# Reshaping a nanobody against a cyanobacterial papain fold toxin domain

The target was a papain fold toxin domain-containing protein from Cyanophyceae, and the sequence used may represent just one of its domains.

Target sequence: MILHIQISTNSQDPIYGRICDDSIGELIATTGHHEGVIIEINDGELVFDNIHHQGITRLNWIQNLYSPILDAGLEFQITETYF

Starting nanobody (VHH): QVQLQESGGGLVQAGGSLRLSCAASGGTFVPLVMAWFRQAPGKAREFAAGISTLLDSTDYEDSVKGRFTISRDNAKNTMYLQMNSLKPEDTAVYYCAASTTYYVRGRFLESRMDYWGKGTQVTVSS

Backbone model:
């Protein structure tokens, strides 16, 4: 099974559209949107994106991501779609 | 686009059990959050139990904890509610609800449910 996972700040504002990946300390999006692919491997589902080529869990993928929206008391919105 | 179909309601004596099912179909978005809400006669519709596949989380309204168990079969896109030790106070129309957007907080809020079934009646007699 393969899924597309998307995470959004729900804003393209110059500040609130920023998403950083704390695992590498880098800005990875300015449009308020980041995405990955979920693939079932062995006995689990892993998220792959342009940073995590060997995969990470959904929990860790979400926890690595930061945006100024979090400091404002807002939260990411997450969706998954079938291929 | 997501369509929800409930089944499994009916009449049961107090202390009995029922299993509700909700089949989800259609749409390109995964229904990441699914929940059961219930509406007793003359009362507002209230959350009963919820399940999310994103972080494998479940939650229950206090009055059903330990008696109701929510589960989900992702291969069939079907959510189940096993209701044991039923009481007359559990009499209600039970609605299946779903959201394709996951929020960390308040994910089972009625206002965040995008899709609703037509409901199934559960009646518990004394």
């Amino acid at each position: 099974m393969i899924l597309h996972i998307q995470i959004s700040t729900n804003s393209q504002d110059p500040i609130y559209g920023r998403i950083c990946d704390d695992s590498i300390g880098e800005l990875i999006a300015t449009t308020g949107h980041h995405e990955g692919v979920i693939i079932e491997i062995n006995d689990g589902e892993l998220v792959f994106d342009n940073i995590h080529h060997q995969g990470i869990t959904r929990l860790n993928w979400i926890q690595n991501l930061y945006s100024p929206i979090l400091d404002a008391g807002l939260e990411f919105q997450i969706t998954e779609t079938y291929f | 686009q997501v369509q929800l179909q409930e089944s499994g309601g009916g009449l049961v004596q107090a202390g009995g059990s029922l299993r509700l099912s909700c089949a989800a179909s259609g749409g390109t978005f995964v229904p990441l959050v699914m929940a059961w809400f219930r509406q007793a006669p003359g009362k507002a519709r209230e959350f009963a139990a919820g399940i999310s596949t994103l972080l494998d989380s479940t939650d229950y309204e206090d009055s059903v904890k330990g008696r109701f168990t929510i589960s989900r079969d992702n291969a069939k896109n079907t959510m189940y509610l096993q209701m044991n030790s039923l009481k007359p106070e559990d009499t209600a129309v039970y609605y299946c609800a779903a959201s394709t957007t996951y929020y960390v907080r308040g994910r089972f809020l009625e206002s965040r449910m995008d899709y609703w079934g037509k409901g199934t009646q559960v009646t518990v007699s004394s």

Residues are numbered sequentially along each chain, without an antibody numbering scheme. The site centred on a target strand running from Q77 to Y82, the preceding G73–F76 loop, and the strand residues L3 and I5. Alongside lay the helical residues R58, L59, I62 and L70.

In the starting model, the nanobody's CDR1 formed backbone hydrogen bonds with target E80 and Y82, and its CDR3 did so with I78. L54 and L55 of CDR2 rested against the helical side, while R112 of CDR3 made a salt bridge to target E75.

All structures and outcomes here were computed, with the effect of each change inferred from a prediction of the interface and never measured. Substitutions were always in the nanobody, and each trial was compared with the parent sequence, the best design up to that point.

## Trial 1

With T28S+V104G+R107P, predicted affinity rose. S28 kept the backbone hydrogen bond to target Y82, and position 107 had no steady contact before or after. G104 retained its bond to target E75 and added a backbone pairing with F76, perhaps because glycine can adopt angles that valine cannot. Nanobody R105 also settled against target G73 and E75, while V30 lost touch with T81. No substitution could be credited alone, and all three entered the parent sequence.

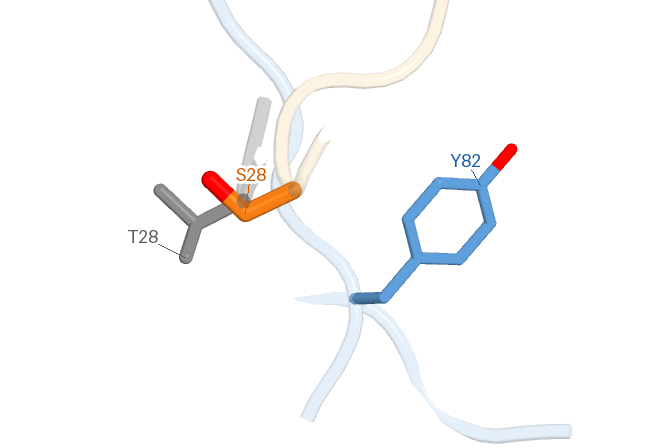
T28S beside target Y82, with the old side chain in gray, the new one in orange and target residues in blue. Here and below, any dashes link polar atoms that lie close in one sampled model; the text counts only contacts that most of the models share.

## Trial 2

V30I+L32E was predicted to be strongly deleterious and was discarded. In CDR1, V30 had nestled against target L3, E80 and Y82, and L32 had lain across T79 and E80. The variant could not be placed reliably. A glutamate beside target E80 might have been repelled, although the extra bulk at position 30 could also have been responsible.

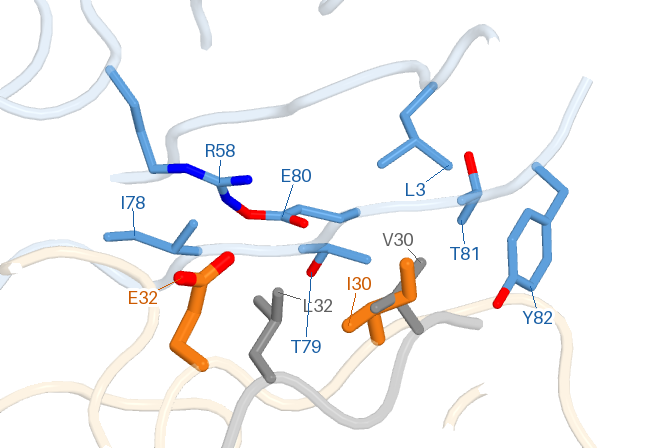
V30I+L32E with target L3, R58 and I78 through Y82.

## Trial 3

G27L+V30I+R112N gave a far poorer predicted binder, so the parent sequence stayed. G27 had only grazed target Y82, whereas R112 had formed the salt bridge to E75, which neutral asparagine cannot supply. There was no dependable model of the complex. V30I was shared with the previous trial, making it a suspect without isolating it.

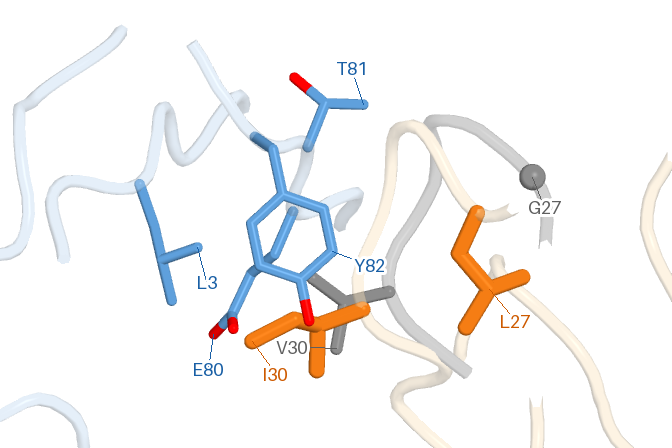
G27L+V30I near target L3, E80, T81 and Y82.

## Trial 4

L32V+T53N was predicted to be about neutral and was not kept. The shorter V32 still touched target E80 but no longer reached T79. In CDR2, T53 had brushed target R58, whereas N53 hydrogen-bonded to E80, and nanobody L54 gained contact with E80 too. These gains may have offset the loss, or each change may have mattered little.

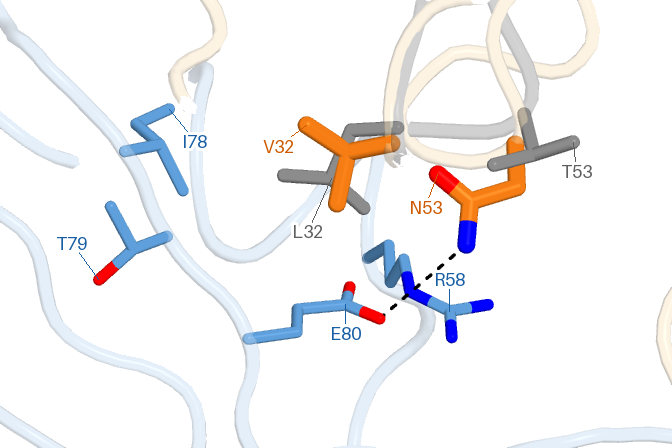
L32V+T53N among target R58, I78, T79 and E80.

## Trial 5

After S28V+Y102K, predicted affinity fell steeply, and the pair was dropped. S28 had bonded to the backbone of target Y82. Y102 of CDR3 had both paired with the backbone of target I78 and leaned against that residue. The new binding geometry was uncertain, but a charged lysine was plausibly a poor substitute for a ring beside hydrophobic I78.

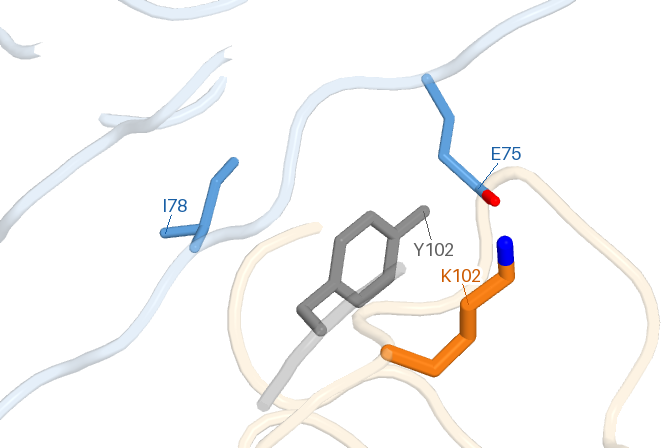
Y102K near target E75 and I78, with the variant overlaid on the earlier design's pose.

## Trial 6

S28Y+F29S was predicted to be beneficial and became part of the parent sequence. Y28 made the same backbone hydrogen bond to target Y82 as serine had. F29 had covered target T79 and T81, while S29 only skimmed E80, T81 and Y82. The contacts did not explain the gain, though evidently the phenylalanine was dispensable in this combination.

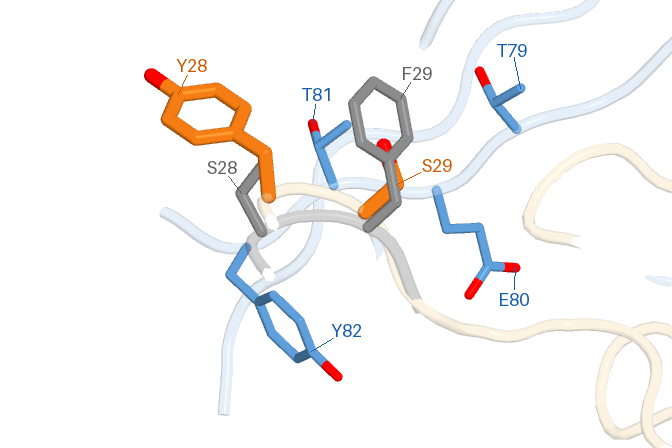
S28Y+F29S along target T79, E80, T81 and Y82.

## Trial 7

V30R+Y103K lowered predicted affinity sharply and was rejected. R30 kept valine's contacts and added salt bridges to target E45 and E80, but it also came close to the positively charged R58. In CDR3, Y103 had touched target E75 and Q77, and K103 kept only Q77.

Elsewhere, nanobody L32 reached target I78 and R105 formed a salt bridge with E75. However, L55 left target L59, T101 left Q77, and G104 lost its bond to E75. The new ion pairs apparently could not make up for the repulsion and the lost contacts.

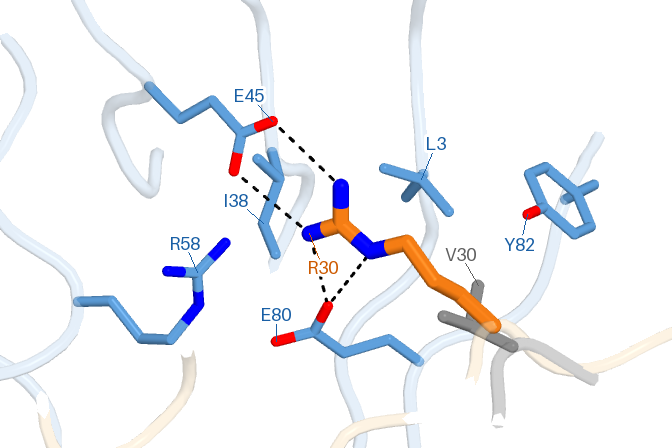
V30R among target L3, I38, E45, R58, E80 and Y82.

## Trial 8

T53S+T101I produced a better predicted binder, and both substitutions were carried forward. S53 stayed at the fringe of target R58, as threonine had. I101 in CDR3 likewise kept the same partners, target Q77 and T79. The larger, nonpolar isoleucine may have covered that face of the strand more fully, but its share could not be separated from that of T53S.

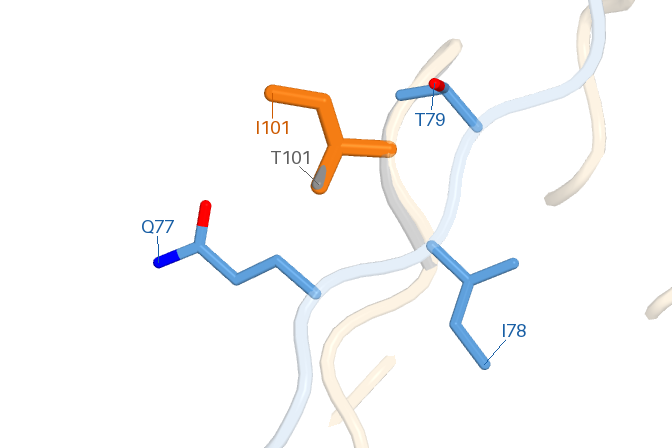
T101I over target Q77, I78 and T79.

## Trial 9

For L32Y+L54F, the predicted effect was severely deleterious, leaving the parent sequence unchanged. L32 had rested on target T79 and E80, and L54 had fitted among R58, I62 and I78, between helix and strand. No trustworthy pose emerged. Either rigid aromatic ring may have been too large for the space a leucine had occupied.

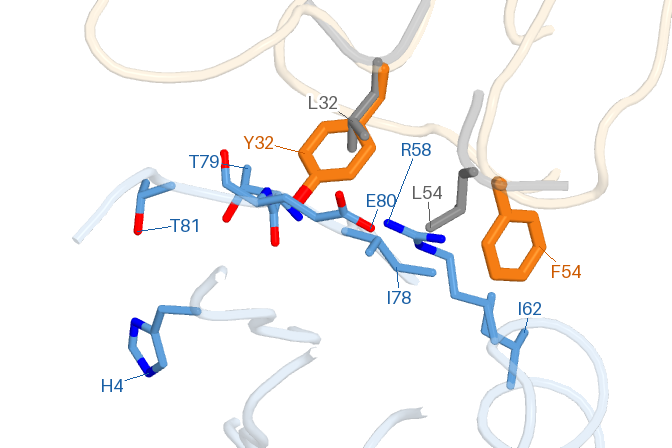
L32Y+L54F overlaid on the earlier design's pose, near target H4, R58, I62 and I78 through T81.

## Trial 10

Predicted affinity dropped a long way with Y28E+L32N, which was set aside. The backbone bond from Y28 to target Y82 could in principle have survived, but the variant was not docked with any certainty. Asparagine is close to leucine in size, so polarity where L32 had covered target T79 and E80 was one possible cause. The new negative charge at position 28 was another.

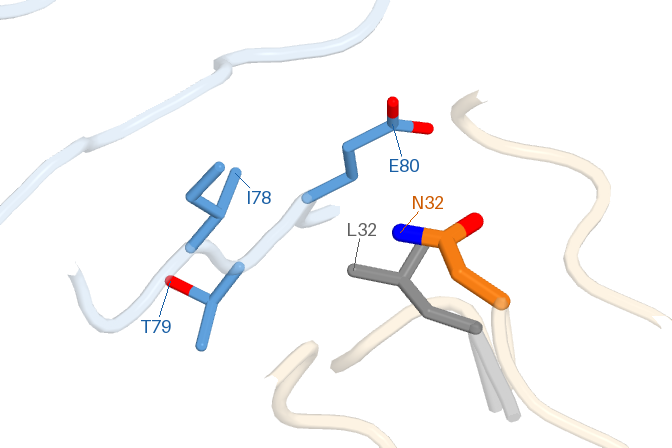
L32N beside target I78, T79 and E80.

## Trial 11

G27R+I101T+G106P made a much poorer predicted binder and was not retained. R27 remained marginal to target Y82, and position 106 had no steady contact as either residue. Going back to threonine at 101 kept target T79 but lost Q77.

Nanobody V30 and L32 gained target T81 and I78, respectively, while L55 lost L59, Y103 lost E75, and framework N77 lost its hydrogen bond to Y82. Such scattered changes suggested a shift in the loops, conceivably from replacing flexible glycines.

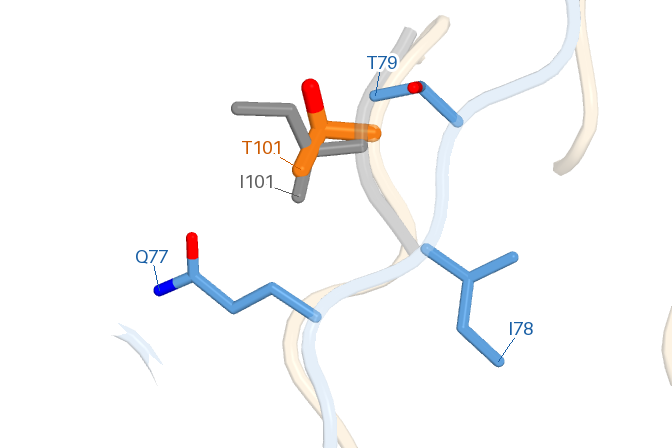
I101T over target Q77, I78 and T79.

## Trial 12

L32F+Y103H was predicted to be highly deleterious, and the parent sequence stood. The modelling did not settle on a complex. Phenylalanine preserved the hydrophobicity of L32 but brought a broader shape to target T79 and E80. Histidine offered a smaller ring than Y103 had laid against target E75 and Q77. Either mismatch could have contributed.

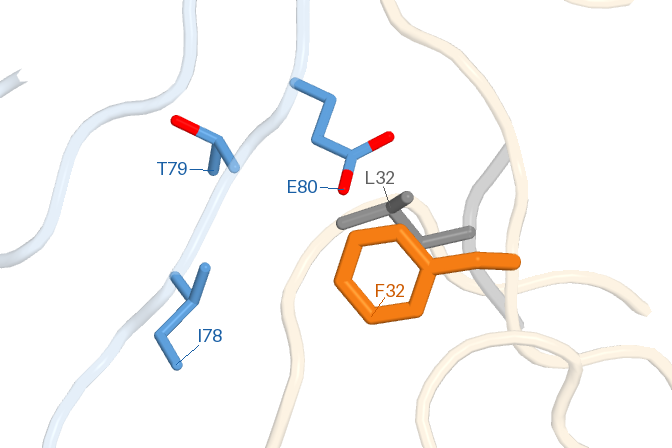
L32F next to target I78, T79 and E80.

## Trial 13

With I101V+R105Y, predicted affinity fell, and neither substitution was kept. V101 still contacted target Q77 and T79. R105 had hydrogen-bonded to the backbone of target L70, G73 and L74 and lain against G73 and E75. Y105 retained only the contact and backbone bond with E75. Arginine's guanidinium group is well suited to a cluster of backbone carbonyls, so its loss was the likelier cause, though the smaller valine may have played a part.

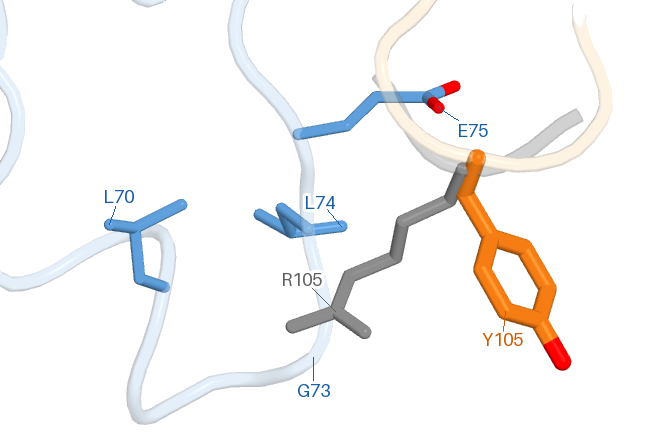
R105Y by target L70, G73, L74 and E75.

## Trial 14

S53Y+Y102I+Y103M resulted in a far poorer predicted binder and was abandoned. It removed the adjacent CDR3 rings that had met target I78, E75 and Q77, and put a bulky residue where S53 had lightly touched R58. With no reliable pose, the cause remained open, but aliphatic replacements had not sufficed in this combination.

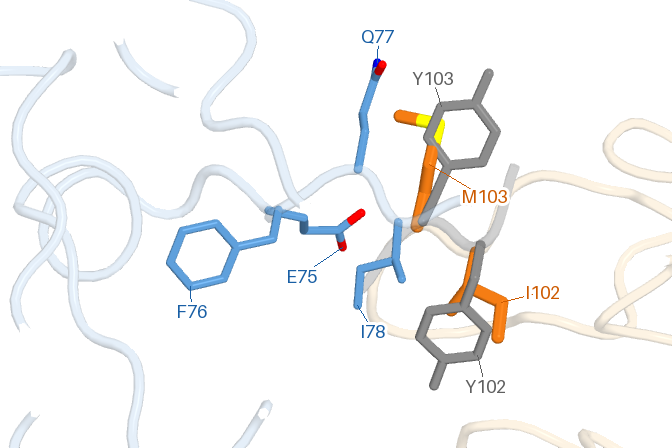
Y102I+Y103M along target E75, F76, Q77 and I78.

## Trial 15

V30F+T100Y+I101V caused a large fall in predicted affinity and was not adopted. V30 had fitted against target L3, E80 and Y82, T100 had just reached I78 and T79, and I101 had covered Q77 and T79. The variant's placement was unresolved. I101V had been compatible with a defined complex in trial 13, which pointed toward crowding by one or both new rings.

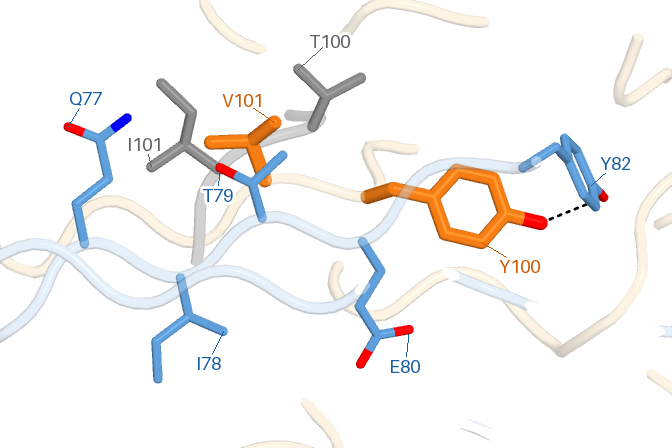
T100Y+I101V near target Q77, I78, T79, E80 and Y82.

## Trial 16

L32G+S53Q+Y102F was predicted to be strongly deleterious, so the parent sequence was retained. G32 lost leucine's contacts with target T79 and E80, and Q53 made only glancing contact with E45, R58 and E80. F102 preserved both the backbone bond and the packing at target I78. Nanobody L55 parted from target L59, and R105 lost its bonds to L70 and L74. The missing leucine side chain was the most obvious suspect, although it was not tested alone.

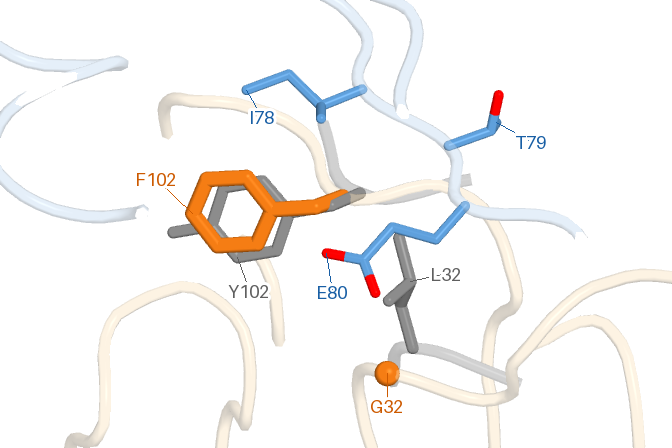
L32G+Y102F beside target I78, T79 and E80.

## Trial 17

On introducing G27V+L55F, predicted affinity fell heavily, and the variant was discarded. V27 grazed target Y82 just as glycine had. F55 kept leucine's contact with target L59 and added I62, while nanobody L32 gained I78. These contacts did not account for the decline. Every replacement of G27 had come in a much poorer variant, hinting that CDR1 needed a glycine there.

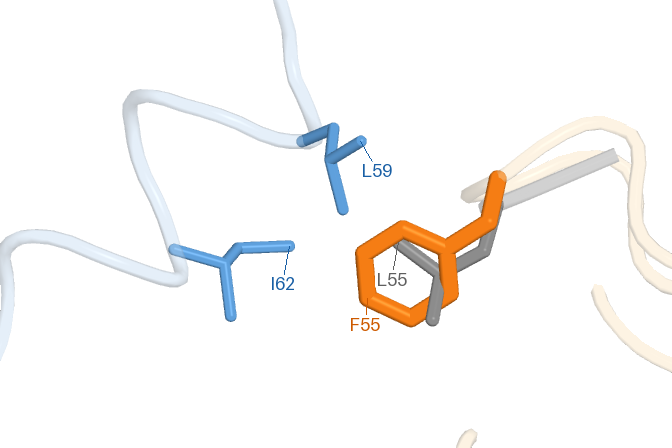
L55F against target L59 and I62.

## The best design and what the target wants

The best design was the parent sequence from trial 8, which differed from the start by T28Y+F29S+T53S+T101I+V104G+R107P. It was a far better predicted binder than the starting nanobody, and its interface was modelled with confidence.

Final sequence: QVQLQESGGGLVQAGGSLRLSCAASGGYSVPLVMAWFRQAPGKAREFAAGISSLLDSTDYEDSVKGRFTISRDNAKNTMYLQMNSLKPEDTAVYYCAASTIYYGRGPFLESRMDYWGKGTQVTVSS

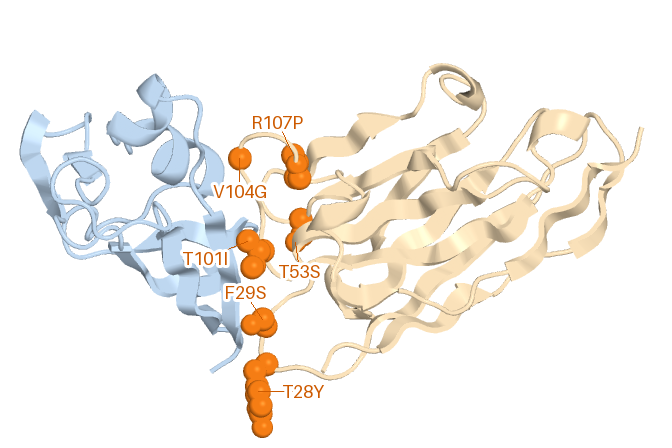
The whole final complex, with the target in pale blue, the nanobody in pale orange and side chains that differ from the start as orange spheres.

The predictions favored a binder that followed the target's F76–Y82 stretch with its own backbone. Nanobody Y28, V30, Y102 and G104 paired with target Y82, E80, I78 and F76, respectively, and framework N77 added a hydrogen bond to Y82. Position 28 accommodated threonine, serine or tyrosine, and serine could serve at 29.

Around that backbone, the predictions favored modest aliphatic side chains: valine at 30 against target L3, E80 and Y82, leucine or possibly valine at 32, isoleucine at 101 over Q77 and T79, and leucines at 54 and 55 on the helical side. The best design had a small serine at 53 and kept tyrosines at 102 and 103. At the target's loop, arginine was preferred at 105 for the backbone of L70, G73 and L74, with R112 pairing with E75.

The changes to avoid, on these predictions, were larger residues at 30, aromatic, polar or glycine residues at 32, phenylalanine at 54 or 55, and replacement of G27 or either of those CDR3 tyrosines. Since every trial combined substitutions, these patterns were not proof for any single position. Added salt bridges or hydrophobic contacts did not by themselves guarantee higher predicted affinity.